A single phenylalanine is the only aromatic residue in the patch of surface considered here, part of a histidine kinase from Alphaproteobacteria. The rest of the patch, formed by helices and a loop, mixes aliphatic side chains with acidic, polar and very small ones. The binder is a nanobody, and all structures and effects on binding described below are computed, not measured.

The target sequence, possibly one domain of the protein: MTLGGDGTAAFGRPGGESSRKACTRPIDLAHLSRQTLGDREIEREVLDLFVQQAVSVCDQLGAASPVERLRLAHALKGAARGVGAFAIADCVGRIETQPDDSGAVRHLSALIEEARDFIASISR

The starting nanobody: EVQVVESGGGLVQPGGSLRLSCAASGFPSTGVFLGMAWYRQAPGNQHERVAIIYSSGSTEYPDSVKGRFTISRDNAKNTGYLQMNSLKSEDTAVYYCARPVYDLTTFAVGVYWGQGTQVTVSS

Residues are numbered sequentially along each chain, not by an antibody scheme. At the start, the binder's third variable loop, CDR3, makes most of the contact through P100, Y102, F107, V109 and V111, while Y54 and S55 in CDR2 meet the target's D39. Each round alters the parent sequence, meaning the best design so far.

## Round 1: Y102W

What does a larger ring do in CDR3? Y102W is predicted to be harmless but no help, so the parent sequence stays. The tyrosine lies against the target's I42, E45, V46 and L49 and hydrogen-bonds to E45. Tryptophan, lacking the hydroxyl, loses that bond as well as the I42 contact. The pose shifts and the binder's framework reaches target F11, which may offset the losses.

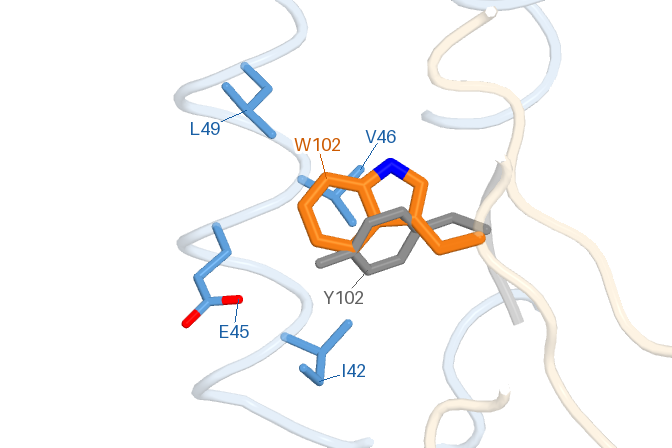
Y102W beside target I42, E45, V46 and L49, with the old side chain gray, the new one orange and the target's residues blue. Each close-up shows one of several predicted models, with close polar atoms joined by dashes; some don't hold up in repeat predictions, and the text doesn't count them.

## Round 2: G35K and F107I

How does the binder fare with G35K in CDR1 and F107I in CDR3? The pair is predicted to be harmful and is dropped. In the parent sequence, G35 has no steady contact, while F107 rests on target L49, Q53 and A79. The variant cannot be placed reliably on the target, so contacts cannot tell us which substitution is responsible.

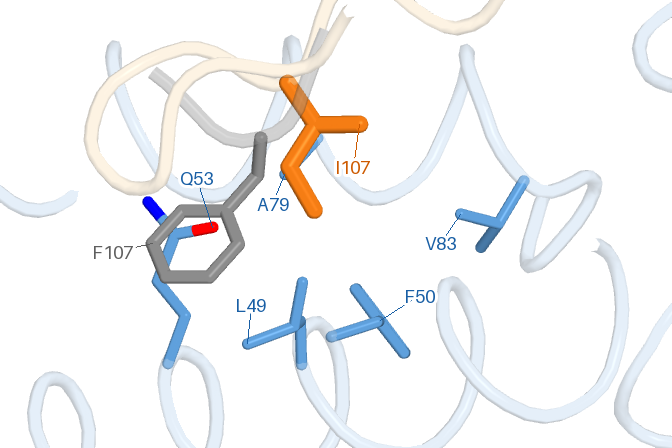
F107I with target L49, F50, Q53, A79 and V83.

## Round 3: P100Y

What follows when P100Y turns the CDR3 proline into tyrosine? The modelled interface improves greatly, and the substitution is carried forward. Both residues sit against target T36, L37 and I42, but the pose moves. Binder Y54 gains a hydrogen bond to target D39 and contact with I42, and binder V109 forms a backbone hydrogen bond to target Q35. In exchange, V109 leaves target V46 and G82, and binder F107 leaves Q53. The broader ring, or a backbone freed from proline, may let the binder settle better.

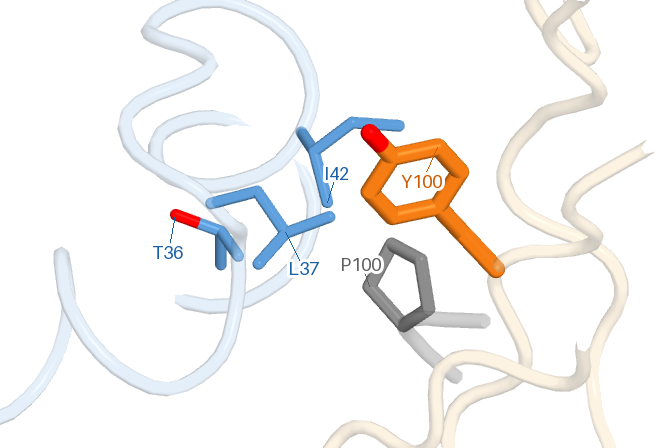
P100Y against target T36, L37 and I42.

## Round 4: V32R

Does a positive charge in CDR1, through V32R, make a difference? By the model, binding is about as likely as before, and the parent sequence stands. The valine has no steady partner, and in a shifted pose the arginine only grazes target L49, apparently too little to matter.

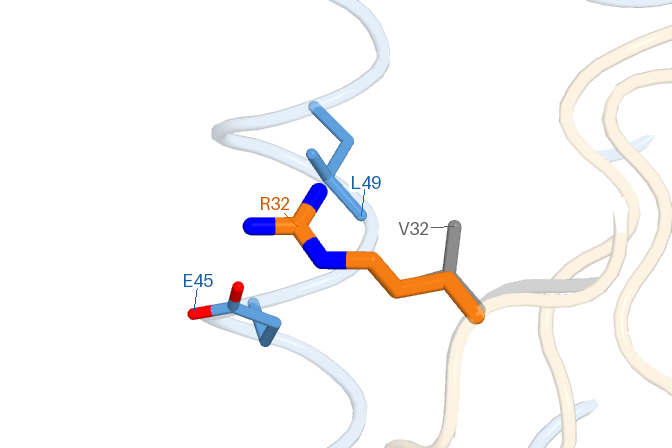
V32R near target E45 and L49, with the old binder laid onto the new pose.

## Round 5: F107E

What if F107E exchanges a CDR3 ring for an acid? The substitution is predicted to be harmless, without a gain, and is not kept. At this stage the phenylalanine lies on target G78 and A79, whereas glutamate merely brushes G78. The binder repositions, losing the backbone bond from V109 to target Q35, while its Y102 and L104 gain hydrogen bonds to target Q53. These changes may roughly cancel.

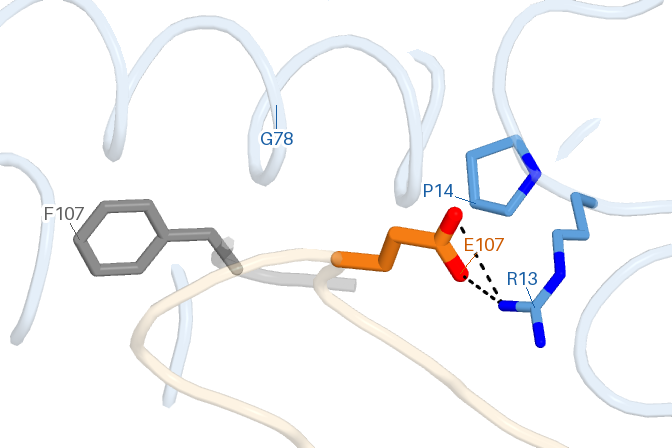
F107E near target R13, P14 and G78, with the old binder laid onto the new pose.

## Round 6: Y102L

How does a smaller, aliphatic side chain suit binder position 102? Y102L is predicted to be helpful and joins the parent sequence. Tyrosine covers target V46 and L49, and leucine keeps only V46. As the pose shifts, however, binder F107 leaves target G78 and gains L49, F50 and V83. The smaller residue seems to make room for the ring on this hydrophobic surface, so a substitution can pay off through a neighbour.

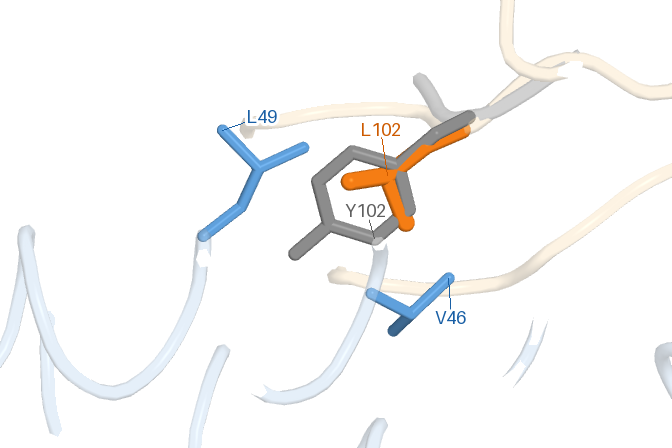
Y102L beside target V46 and L49.

## Round 7: F107N

What comes of placing a small polar amide in CDR3 with F107N? The modelled interface deteriorates sharply, so phenylalanine stays. In a shifted pose, asparagine retains target A79 and V83 but no longer reaches L49 or F50. The ring is more fully seated than in round 5, which probably explains why replacing it now costs so much.

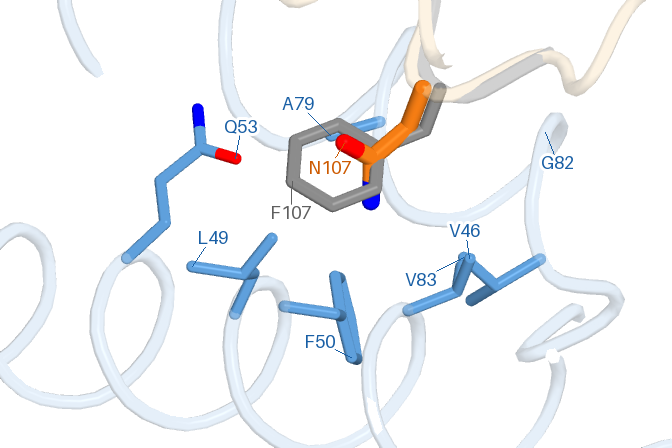
F107N among target V46, L49, F50, Q53, A79, G82 and V83.

## Round 8: F107I

And if the replacement is hydrophobic, as with F107I alone? The variant is far less likely to bind, by the model, and is set aside. Like asparagine, isoleucine touches target A79 and V83 and gives up L49 and F50. Being nonpolar appears insufficient, as spanning this surface seems to take the length and flat face of the ring.

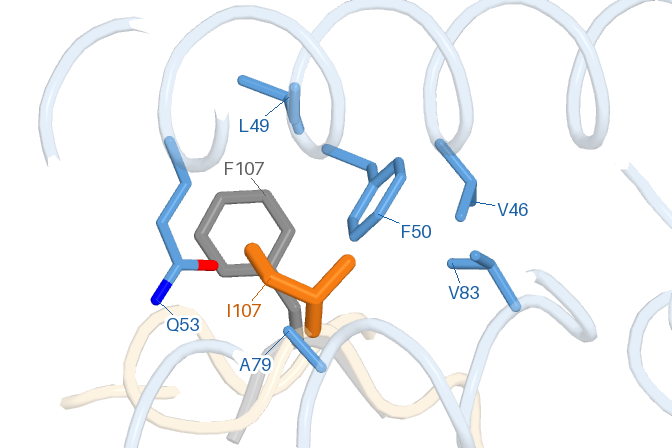
F107I among target V46, L49, F50, Q53, A79 and V83, with the old binder laid onto the new pose.

## Round 9: V32R and A108E

What happens when V32R in CDR1 is paired with A108E in CDR3? The modelled interface improves, and both are carried forward. Where valine has no steady contact, arginine forms a salt bridge with target E45 and lies along L49, using both its charged tip and its nonpolar stem. At binder position 108, alanine skims target Q35, and glutamate skims Q35 and G82. Binder E60 also comes close to the like charge of target E41.

The salt bridge is a tempting explanation, but V32R alone makes no difference on the earlier parent sequence, so neither substitution can be given the credit.

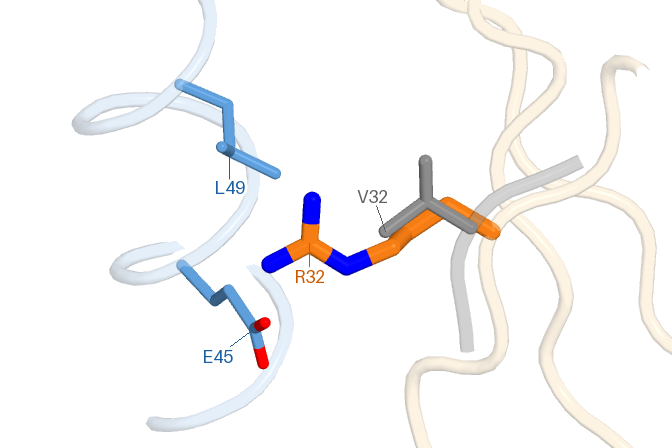
V32R with target E45 and L49.

## Round 10: S55H and L102Y

How do S55H in CDR2 and a return to tyrosine, L102Y, work together? They are predicted to be very harmful, and neither is kept. Histidine loses the serine's hydrogen bond to target E45. Tyrosine adds target L49 to the leucine's V46 contact, but the pose shifts: binder R32 and F107 both lose L49, and F107 also loses target F50. This suggests crowding, much like round 6 in reverse, though the two substitutions are not separated here.

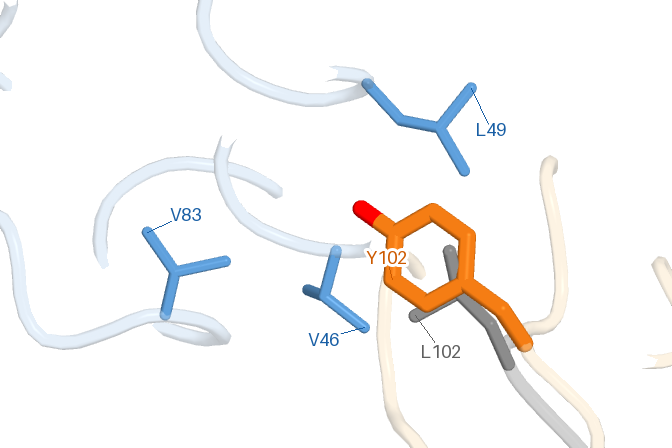
L102Y beside target V46, L49 and V83.

## Round 11: S56T

Does the extra methyl group of S56T matter in CDR2? The modelled interface holds about level, and the parent sequence is unchanged. Serine makes only glancing contact with target E41 and threonine has no steady partner, so there seems to be little at stake.

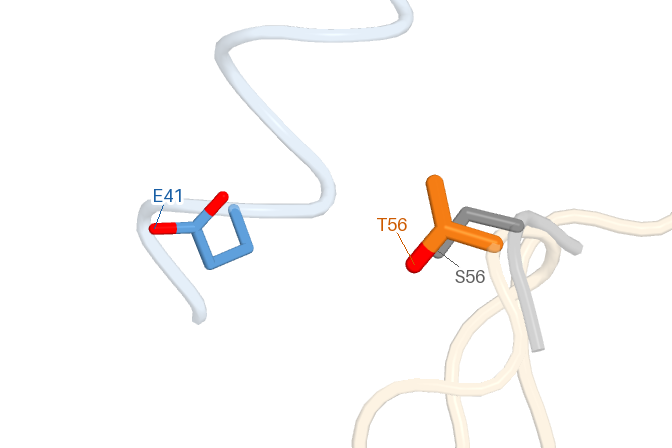
S56T near target E41.

## Round 12: Y54R

What does Y54R do where CDR2 faces the target's acids? It is predicted to be harmless, though no better, and tyrosine remains. The tyrosine hydrogen-bonds to target D39 and lies against D39, E41 and I42. Arginine forms salt bridges with D39 and E41 while still resting on E41 and I42. Charged groups must shed water to pair, which may be why the bridges bring no net gain.

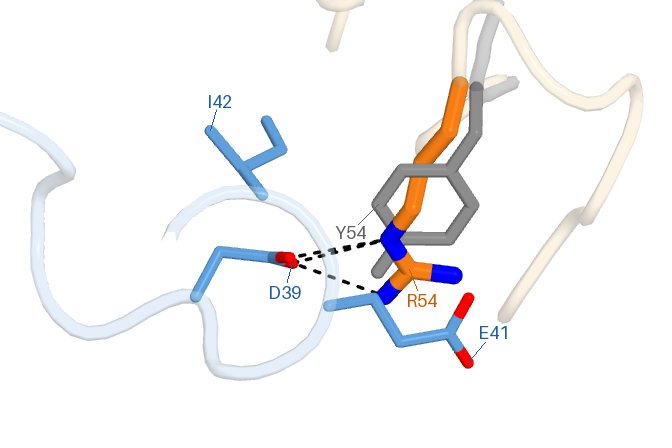
Y54R with target D39, E41 and I42.

## Round 13: L102P

How does CDR3 respond to a proline, through L102P? By the model, binding becomes far less likely, so leucine is retained. Proline scarcely reaches target V46, against which leucine packs. The pose shifts, and although binder V109 picks up V46, its backbone bond to target Q35 is lost, as is the bond from binder S55 to target E45. Proline may be too short here, or its rigid backbone may distort the loop.

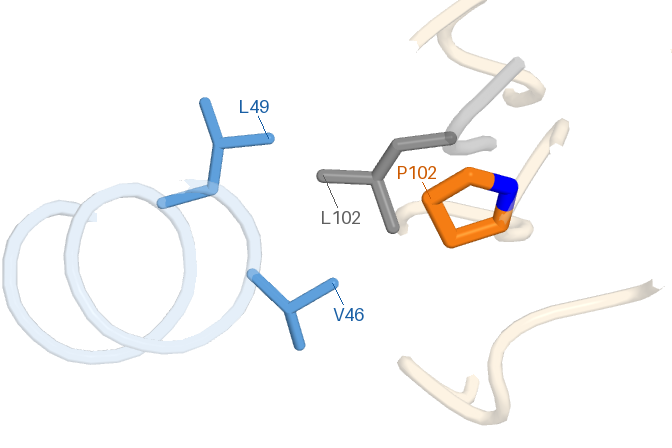
L102P beside target V46 and L49.

## Round 14: I52W

What is the effect of adding bulk to CDR2 with I52W? The modelled interface deteriorates severely, and the substitution is discarded. Isoleucine only brushes target D39 and I42, while tryptophan presses against both. Elsewhere, binder Y100 loses target T36, and the binder's framework residue W113 loses target L37. The large ring may gain its contacts by disturbing more useful ones.

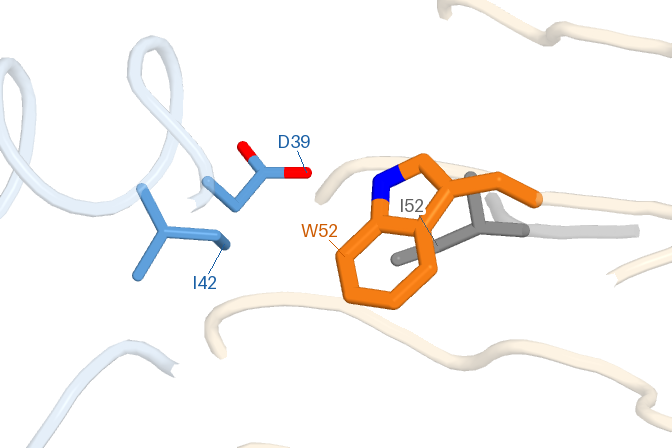
I52W against target D39 and I42.

## Round 15: S55Y

What about a large ring a little further along CDR2, with S55Y? Predicted binding is about the same, and the parent sequence keeps its serine. Tyrosine finds no steady contact, so the hydrogen bond to target E45 goes, along with binder L34's contact there. Binder E60 also ceases to lie close to target E41, and relief of that repulsion may compensate. The bond from serine therefore looks dispensable, which hints that L102Y contributes to the loss in round 10.

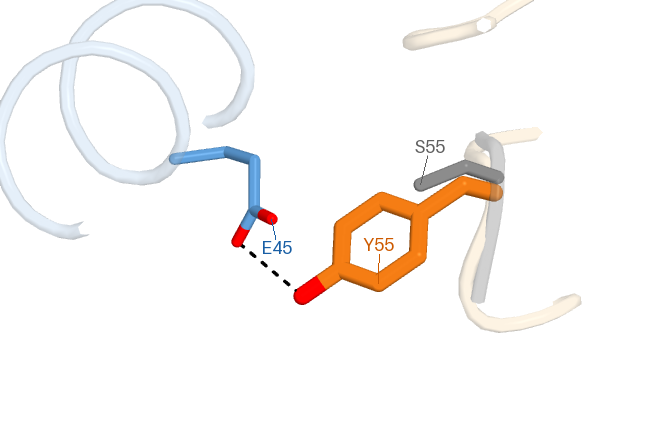
S55Y near target E45.

## Round 16: Y54A

What happens when Y54A trims the CDR2 tyrosine to a methyl group? The substitution is predicted to be harmful and is not adopted. Alanine touches target E45 but gives up the hydrogen bond to D39 and the packing against D39, E41 and I42, while binder Y100 loses target T36. The binder's Y39 and I52 gain contacts with target D39, and its R49 pairs with target E41, apparently without making up the difference. Since arginine is tolerated, this position seems to need a long side chain with a polar tip.

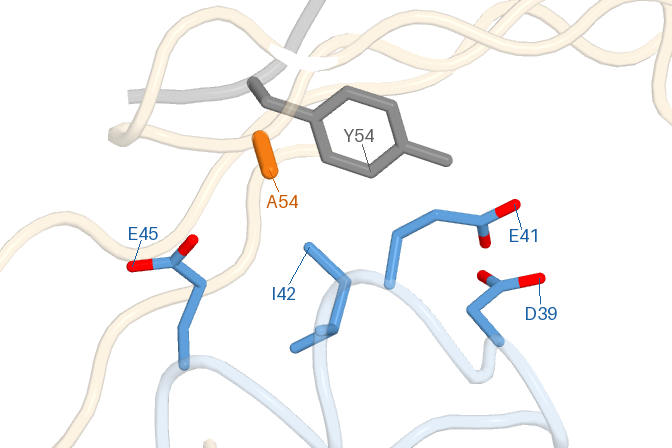
Y54A with target D39, E41, I42 and E45.

## What the target wants

The best design is the one from round 9. It carries V32R, P100Y, Y102L and A108E, has a confidently modelled interface, and is predicted to be far more likely to bind than the start.

Its sequence: EVQVVESGGGLVQPGGSLRLSCAASGFPSTGRFLGMAWYRQAPGNQHERVAIIYSSGSTEYPDSVKGRFTISRDNAKNTGYLQMNSLKSEDTAVYYCARYVLDLTTFEVGVYWGQGTQVTVSS

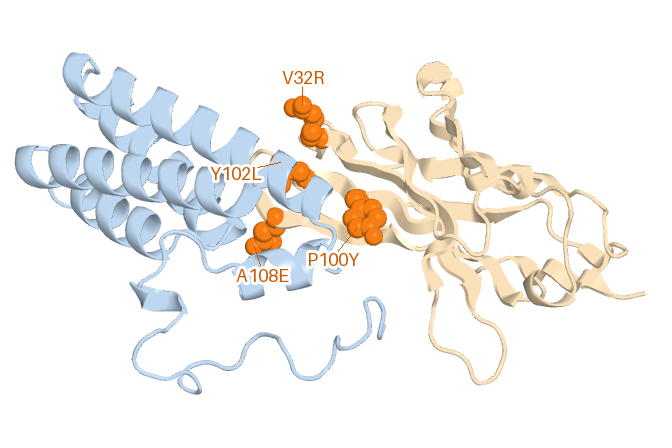
The whole final complex, with the target pale blue, the binder pale orange and the side chains that differ from the start as orange spheres.

The predictions favor a CDR3 that covers the target's hydrophobic surface with well-spaced side chains. That means tyrosine at binder position 100 against target T36, L37 and I42, and phenylalanine at 107 across target L49, F50, Q53, A79 and V83. Between them, leucine at 102 meets target V46 and appears to leave room for the phenylalanine. Binder V109 adds a backbone hydrogen bond to target Q35, and binder V111 and W113 rest on target L37.

For the target's acidic D39, E41 and E45, the predictions favor side chains that both pack and make polar bonds. Tyrosine or arginine serves at binder position 54, and arginine at 32, helpful in company with E108, pairs with target E45. Binder positions 55 and 56 tolerate the single substitutions tried.

The changes to avoid, by the model, are a smaller residue at binder position 107 once its ring is seated, proline or a return to tyrosine at 102, tryptophan at 52 and alanine at 54. Extra contact at the substituted residue is a poor guide by itself, so judge each substitution also by what its neighbours gain or lose.